Substitutions in a minibinder against Terminal repeat-encoded protein

The target is Terminal repeat-encoded protein, or possibly one domain of it, with this sequence: MIYKISKHNYYSRFEYSSYLPDEGFAYIDYVDVILIGVDNPRKRKVITLKADEFNPSDFKVGHKYNIIKILWFEKWEWLQP

Its site combines an exposed strand edge, a group of aromatic side chains and nearby acidic residues. The binder is an 82-residue miniprotein that starts as: HPRRTIYIFKFPVRRGGRTYRYIVMLHVRQPDGAPTAAYRVQVSRADDGEAEVLAAAEEATVRSDEEDLARTFRLIREAVAQ

The two are predicted to dock like this:
Amino acid sequence: MIYKISKHNYYSRFEYSSYLPDEGFAYIDYVDVILIGVDNPRKRKVITLKADEFNPSDFKVGHKYNIIKILWFEKWEWLQP
Amino acid sequence: HPRRTIYIFKFPVRRGGRTYRYIVMLHVRQPDGAPTAAYRVQVSRADDGEAEVLAAAEEATVRSDEEDLARTFRLIREAVAQ
Repeated sequence: MIYKISKHNYYSRFEYSSYLPDEGFAYIDYVDVILIGVDNPRKRKVITLKADEFNPSDFKVGHKYNIIKILWFEKWEWLQP
Repeated sequence: HPRRTIYIFKFPVRRGGRTYRYIVMLHVRQPDGAPTAAYRVQVSRADDGEAEVLAAAEEATVRSDEEDLARTFRLIREAVAQ
């Protein structure tokens, strides 16, 4: 199915971290990469990444992917404009 | 004809009675006319509130899904072992 990157949605959550020596609660920044089906706008896909692991150039808004789900992974093939 | 592909894997890893959820992305990029592709692995672990990014770039020849998958598993094993 063909999807288009619709937006990047940044947010924070207050979460428990177990990583020592900084064990405790902290705000963790996230981004949702939101995709919409090109031929069916009711089809949506969301990938959530930590903001410090996110490179916007990997998921540019307006870019299209042919996404194929294979048993245990997804293949996202970029569609050149 | 340039190639940009992202393989996205989500898999559990059991260690010491705990289950960690990994998200691994293998980014494959081959510019038009290039004889090889560039590979970059991104590994995230969501279950402890911390992410670890491991990047590897590897020059590779010739494209099939089977070859890409084999390289992906090798890179995943290397990244997880660190």

The binder's first strand pairs with the target's backbone at E74, W76 and W78, and its other strands and helix add side-chain contacts. All structures and outcomes here are computed rather than measured, so real binding may differ. Each mutant is made from the best design so far, called the template, and compared with it. Substitutions are always in the binder.

Does F73->L cost any predicted binding? No, it holds about level. This position on the binder's helix rests against the target's W72, and leucine keeps the contact, which suggests that an aromatic ring is unnecessary. A tie leaves the template unchanged.

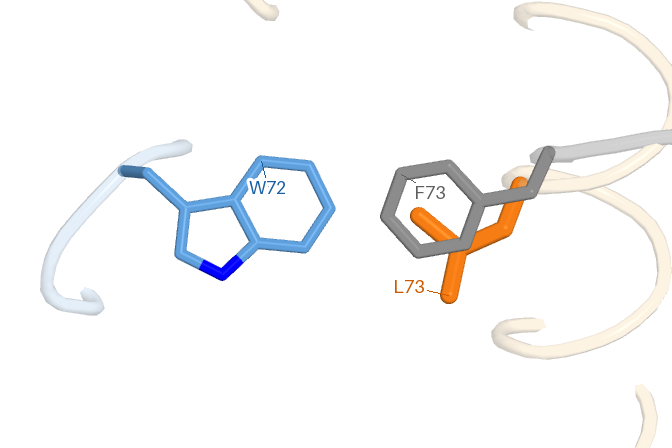
F73->L beside the target's W72, with the old side chain in gray, the new one in orange and the target in blue. Here and below, any dashes link polar atoms that lie close in one sampled model; a bond that most other predictions lack is treated as absent in the text.

Is the R40->L mutant expected to hold onto the target as well as before? No, it is predicted to hold far less well. The binder's R40, on the third strand, forms a salt bridge with the target's D58, and with leucine there the binder cannot be placed reliably. Leucine is shorter and uncharged, so losing the charge pair is the likely cause. R40 stays.

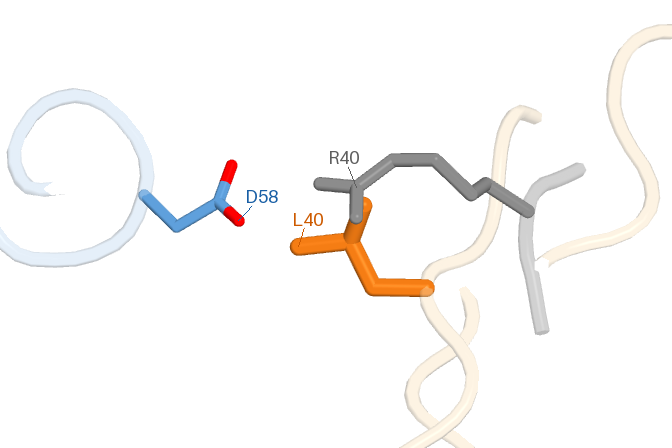
R40->L laid onto the template's pose, beside the target's D58.

Rank F73->G against the template: which is predicted to bind more strongly? Neither; they look equivalent. Glycine gives up the packing against the target's W72. Elsewhere, the binder's I8 picks up the target's I47, and the binder's R4 loses its hydrogen bond to the backbone of the target's S57. The side chain at binder position 73 seems dispensable, though the template keeps phenylalanine.

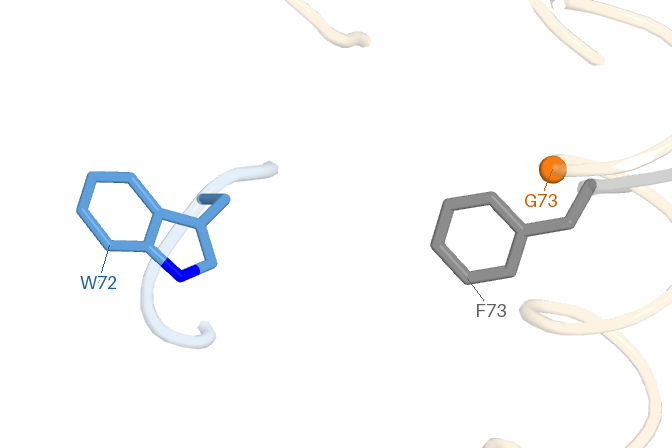
F73->G beside the target's W72.

Do I6->M, I8->T and L69->F together cost any modelled binding? Yes, a great deal, and they are dropped. In the template, first-strand I6 and I8 pair with the target's backbone while covering its F59 and W76, and L69 on the helix touches the target's F73. The mutant has no dependable modelled complex. A polar threonine beside tryptophan, a more flexible methionine or a bulkier ring could each be at fault.

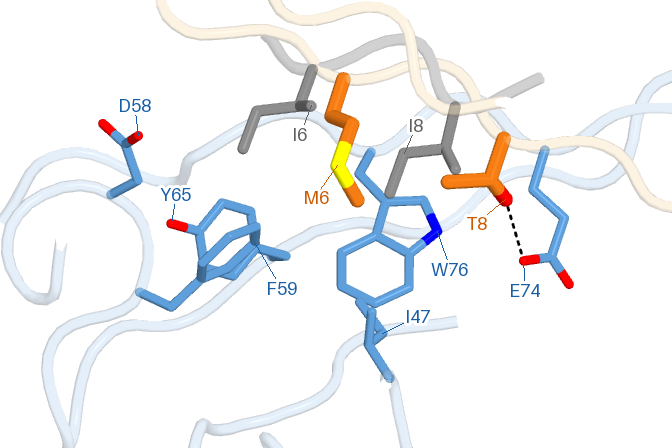
I6->M and I8->T among the target's I47, D58, F59, Y65, E74 and W76.

Does the R4->V mutant hold on as well in the model? No, it is predicted to hold less well, so R4 stays. Valine keeps this first-strand position's backbone pairing and packing with the target's W78, and the binder's I6 gains the target's Y65. The hydrogen bond to the target's S57 goes, but F73->G loses that without penalty, so arginine's length or charge may matter more.

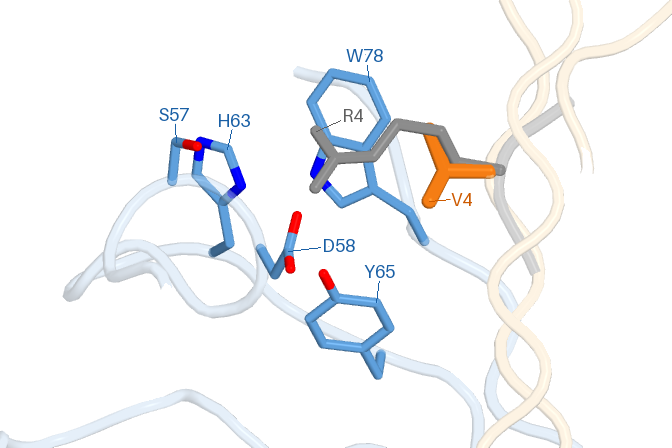
R4->V with the target's S57, D58, H63, Y65 and W78.

Which is predicted to bind more strongly, the template or a mutant with Q42->R, S44->W and E50->D? The template, which is retained. On the binder's third strand, R42 keeps glutamine's hydrogen bond to the backbone of the target's E53 and adds packing, while W44 trades serine's hydrogen bond to that glutamate for contact with the target's L49. Binder loop position 50 only grazes the target either way, and the binder's I6 gains the target's W76. Swapping a small polar group for a large ring is a plausible cause, but is not tested alone.

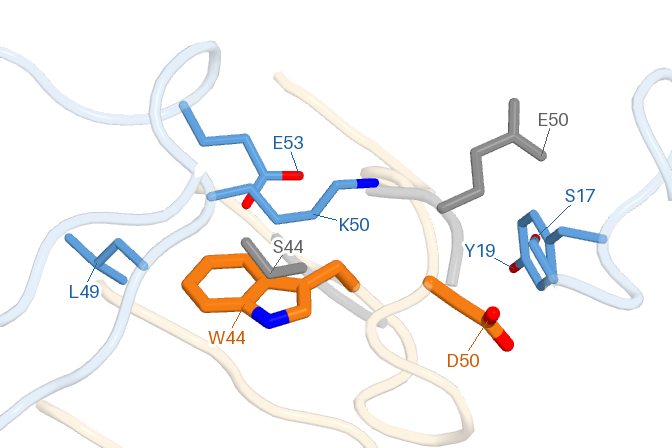
E50->D and S44->W with the target's S17, Y19, L49, K50 and E53.

Is there a predicted cost to combining R4->K, H27->F and G49->D? Yes, a large one, and none is kept. The template's R4 engages the target's S57 and W78, its second-strand H27 lies against the target's D58, and its loop G49 skims the target's E15 and K50. The mutant's placement is too uncertain to read. Phenylalanine may suit an acidic neighbour less than polar histidine does, but any of the three could be responsible.

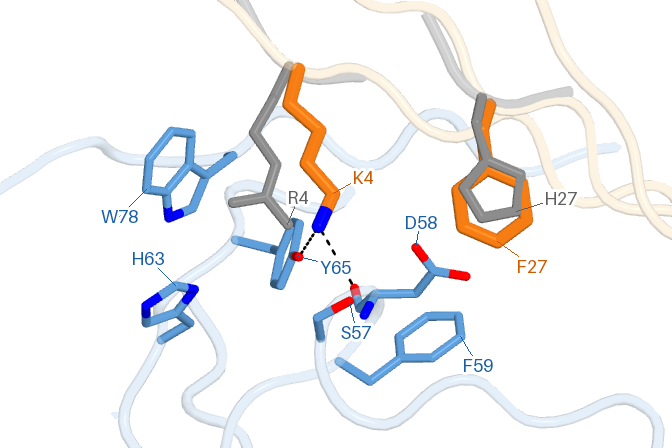
R4->K and H27->F with the target's S57, D58, F59, H63, Y65 and W78.

With T5->K, is the binder expected to hold on as well as before? No, its predicted hold is far weaker, so T5 stays. This first-strand threonine packs against the target's K75, and the mutant finds no convincing arrangement on the target. Lysine would put like charges side by side and remove a branched residue that favors strands, either of which could upset the pairing.

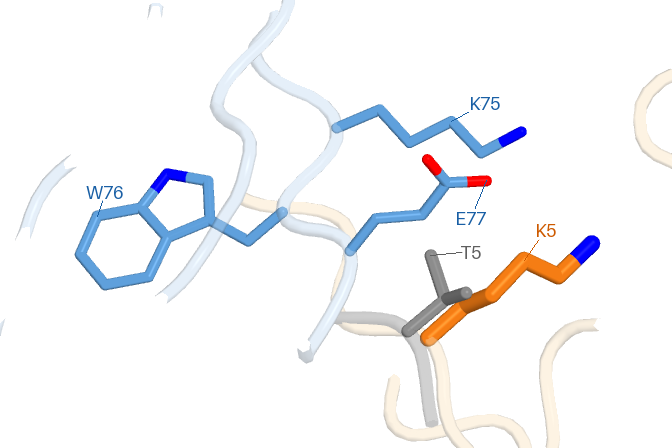
T5->K beside the target's K75, W76 and E77.

Rank the mutant with H27->F, V43->I and F73->R against the template: which has the stronger computed binding? The template, by a wide margin, and it remains in place. Its H27 touches the target's D58 and its F73 the target's W72, while its third-strand V43 makes no lasting contact. The mutant yields no trustworthy complex. H27->F now appears in two large losses, which raises suspicion without isolating it.

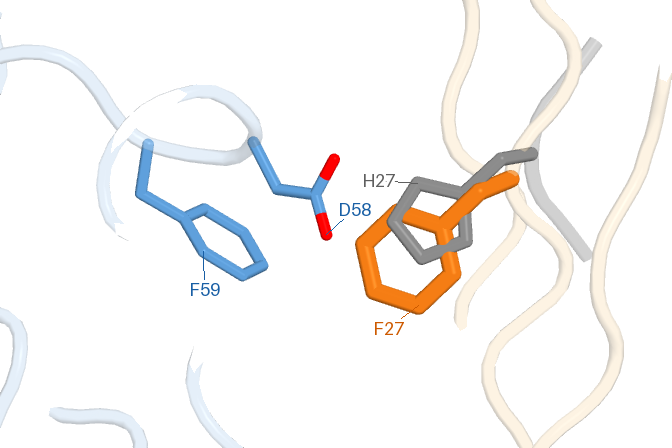
H27->F beside the target's D58 and F59.

Do P2->E, I23->R and Q42->R together cost any predicted binding? No, they gain some, and this mutant becomes the template. On the binder's second strand, R23 reaches the backbone of the target's T48 with a hydrogen bond, where isoleucine has no stable contact. The binder's R42 adds packing to its hydrogen bond with the target's E53, and its E2 replaces proline's packing on the target's Q80 with a backbone hydrogen bond. The binder's H1 and I6 gain the target's Q80 and W76 respectively, while its R4 lets go of the target's S57. Arginine plausibly suits the acidic E53, but Q42->R also appears in a losing mutant, and the credit belongs to the set.

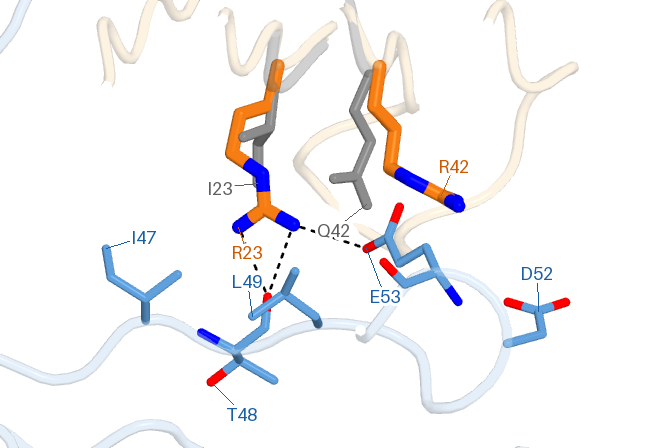
Q42->R and I23->R with the target's I47, T48, L49, D52 and E53.

Does the D47->I mutant keep its modelled hold on the target? Yes, about equally well. Neither aspartate nor isoleucine at this third-strand position touches the target consistently, which fits the lack of change. The template keeps D47.

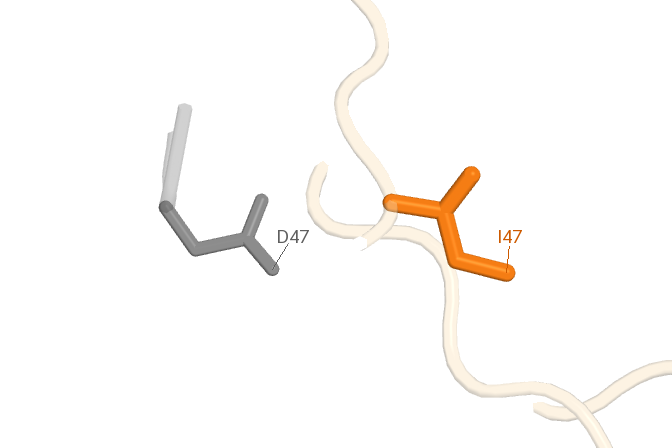
D47->I with the old binder laid onto the new pose and no target residue near enough to draw.

Between D68->A and the template, which is predicted to bind more strongly? The mutant appears stronger and becomes the template. Neither residue at this helix position makes a steady contact with the target. The binder's A51 gains a backbone hydrogen bond to the target's K50, while the helix loses the salt bridge from its D65 to the target's K75 and the packing of its L69 on the target's F73. These contacts do not clearly explain the gain; the effect may be indirect.

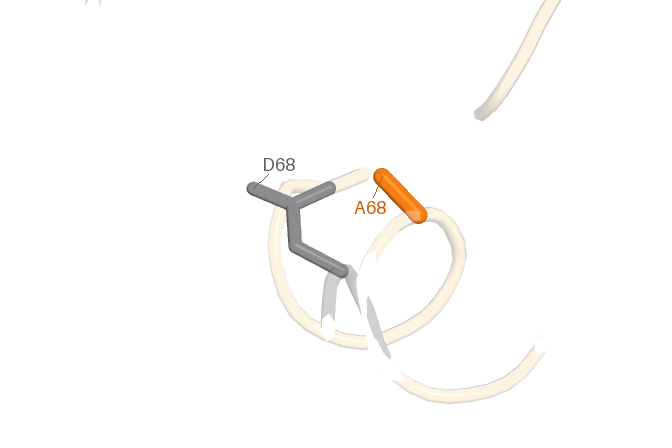
D68->A with the old binder laid onto the new pose and no target residue near enough to draw.

Does R4->N cost anything in computed binding? Yes, some is lost, and R4 stays. Asparagine retains the backbone pairing and packing with the target's W78, and the binder's E2 now touches that tryptophan too. The contacts leave the loss unexplained, although a shorter, neutral side chain again fares worse than arginine.

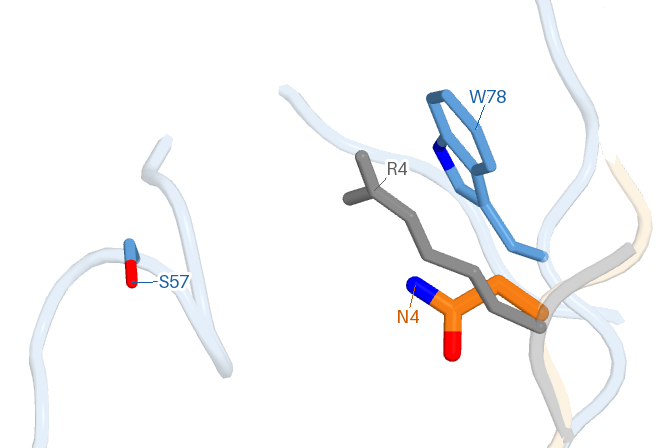
R4->N with the target's S57 and W78.

Is the R23->M mutant predicted to hold on as well as before? Yes, just as well. The hydrogen bond to the backbone of the target's T48 gives way to packing against its L49. A long side chain here can apparently make either a polar or a nonpolar contact to similar effect. The template keeps R23.

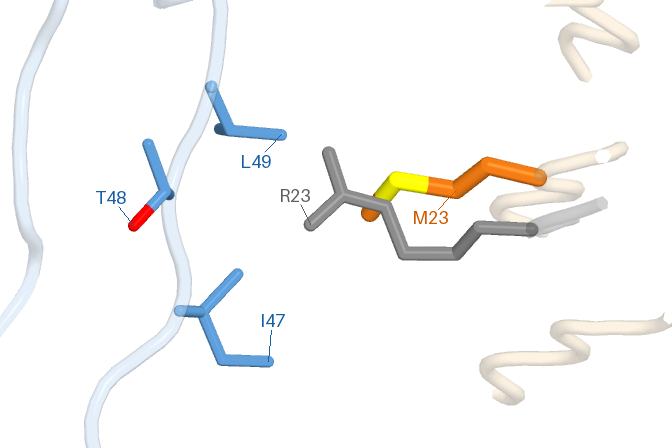
R23->M beside the target's I47, T48 and L49.

Rank R4->L against the template: which binds more strongly in the model? The template does, and it keeps R4. Leucine preserves the pairing and packing with the target's W78 and even adds its Y65, so extra hydrophobic contact seems a poor replacement. Valine, asparagine and leucine all remove a positive charge near the target's D58, which may be their shared weakness.

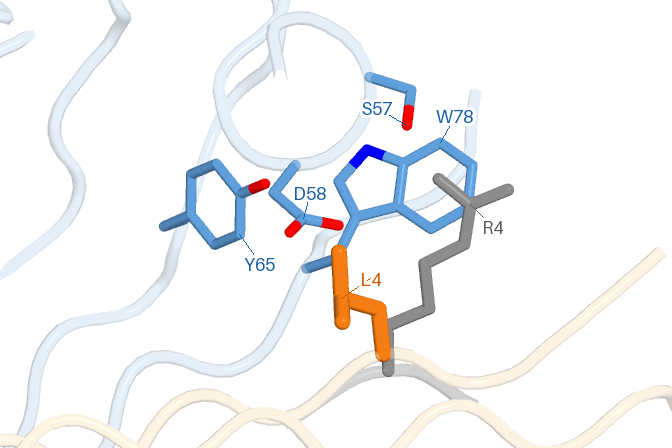
R4->L with the target's S57, D58, Y65 and W78.

Does D47->I, made on the template carrying A68, cost any predicted binding? No, it gains binding in the model and is carried forward. Where aspartate has no lasting contact, isoleucine packs against the target's Y19 and hydrogen-bonds to it through the backbone. The binder's E50 gains packing on the target's Y16 and a hydrogen bond to its S18 backbone. The binder's M25 meets the target's I47, while its A51 loses the bond to the target's K50. A nonpolar side chain suits a tyrosine ring, and since the same substitution is neutral before D68->A, its benefit seems to depend on that background.

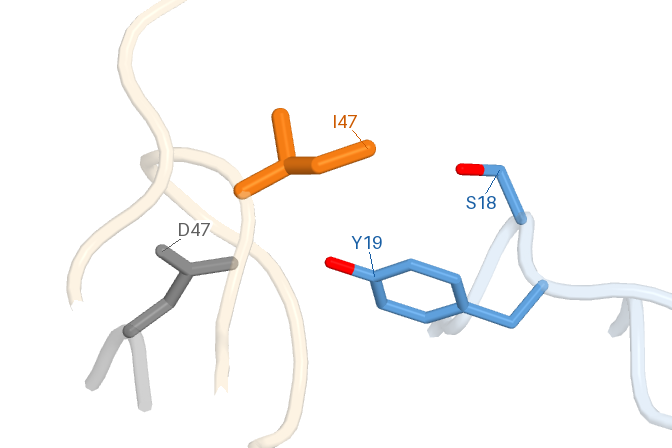
D47->I beside the target's S18 and Y19, with the old binder laid onto the new pose.

Does the I8->L mutant still hold on as well in the prediction? Yes, about the same. Leucine keeps the first strand's backbone pairing with the target's E74 but loses the packing on its W76, and the binder's M25 shifts from the target's I47 to its L49. The backbone bond may count for more here than the exact hydrophobic shape. I8 stays.

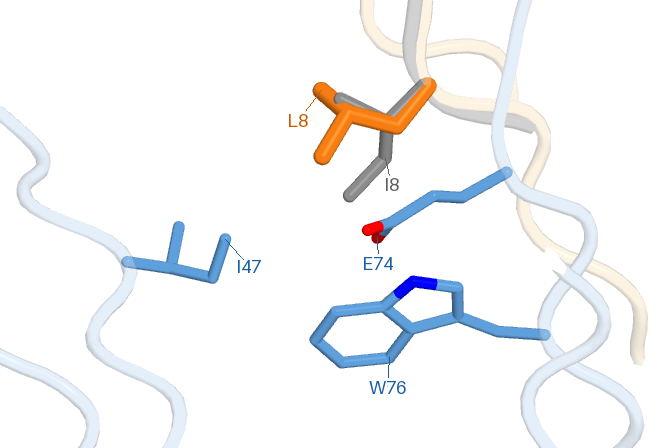
I8->L with the target's I47, E74 and W76.

Which has the stronger expected binding, E50->G or the template? Neither; they look equivalent, and E50 stays. This loop glutamate lies along the target's Y16, S17 and S18 and hydrogen-bonds to the last, whereas glycine merely brushes that tyrosine. The contacts do not account for the tie, though exposed polar bonds often add little because water competes for them.

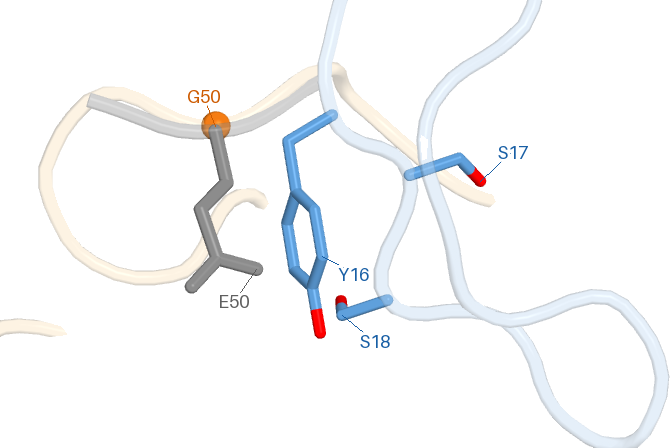
E50->G beside the target's Y16, S17 and S18.

Does R45->L carry a cost in predicted binding? No, it holds steady. Arginine at this third-strand position scarcely reaches the target's Y19, whereas leucine packs against it, and the binder's M25 adds the target's L49. The added packing brings no evident advantage, so the template is unchanged.

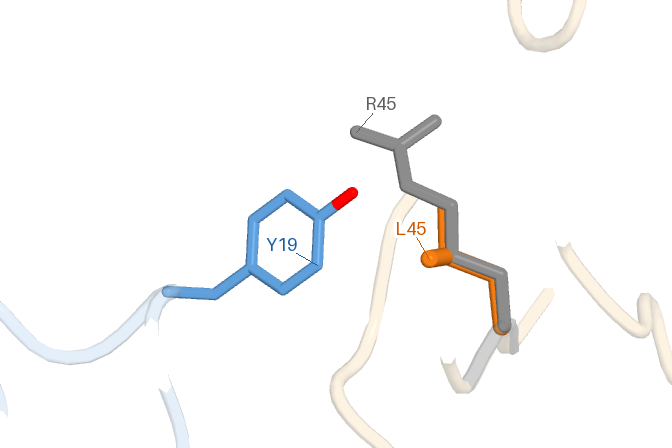
R45->L beside the target's Y19.

The best design overall carries P2->E, I23->R, Q42->R, D47->I and D68->A, and is predicted to bind far better than the start, with a confidently modelled interface. Its sequence is: HERRTIYIFKFPVRRGGRTYRYRVMLHVRQPDGAPTAAYRVRVSRAIDGEAEVLAAAEEATVRSDEEALARTFRLIREAVAQ

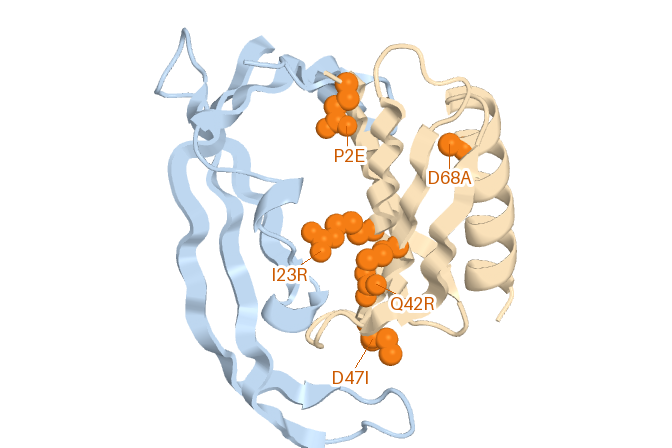
The whole final complex, with the target in pale blue, the binder in pale orange and side chains that differ from the start as orange spheres.

The predictions favor a binder whose first strand pairs with the target's E74, W76 and W78. Along that strand they prefer arginine at position 4 and threonine at 5, with hydrophobic residues at 6 to 9 meeting the target's aromatics; leucine serves as well as isoleucine at 8. Facing the target's acidic residues, they favor R40 against the target's D58. The best design also keeps H27 there and has a salt bridge from R42 to the target's E53, though neither is tested alone. Alanine at binder position 68 helps, and with it so does isoleucine at 47, against the target's Y19.

Binder positions 23, 45, 50 and 73 tolerate the single substitutions tried. The predictions argue against shorter neutral residues at 4, lysine at 5 beside the target's K75, and loss of the charge at 40. They also suggest caution with phenylalanine at 27, tryptophan at 44 and simultaneous changes at 6, 8 and 69, although that evidence comes only from combined substitutions.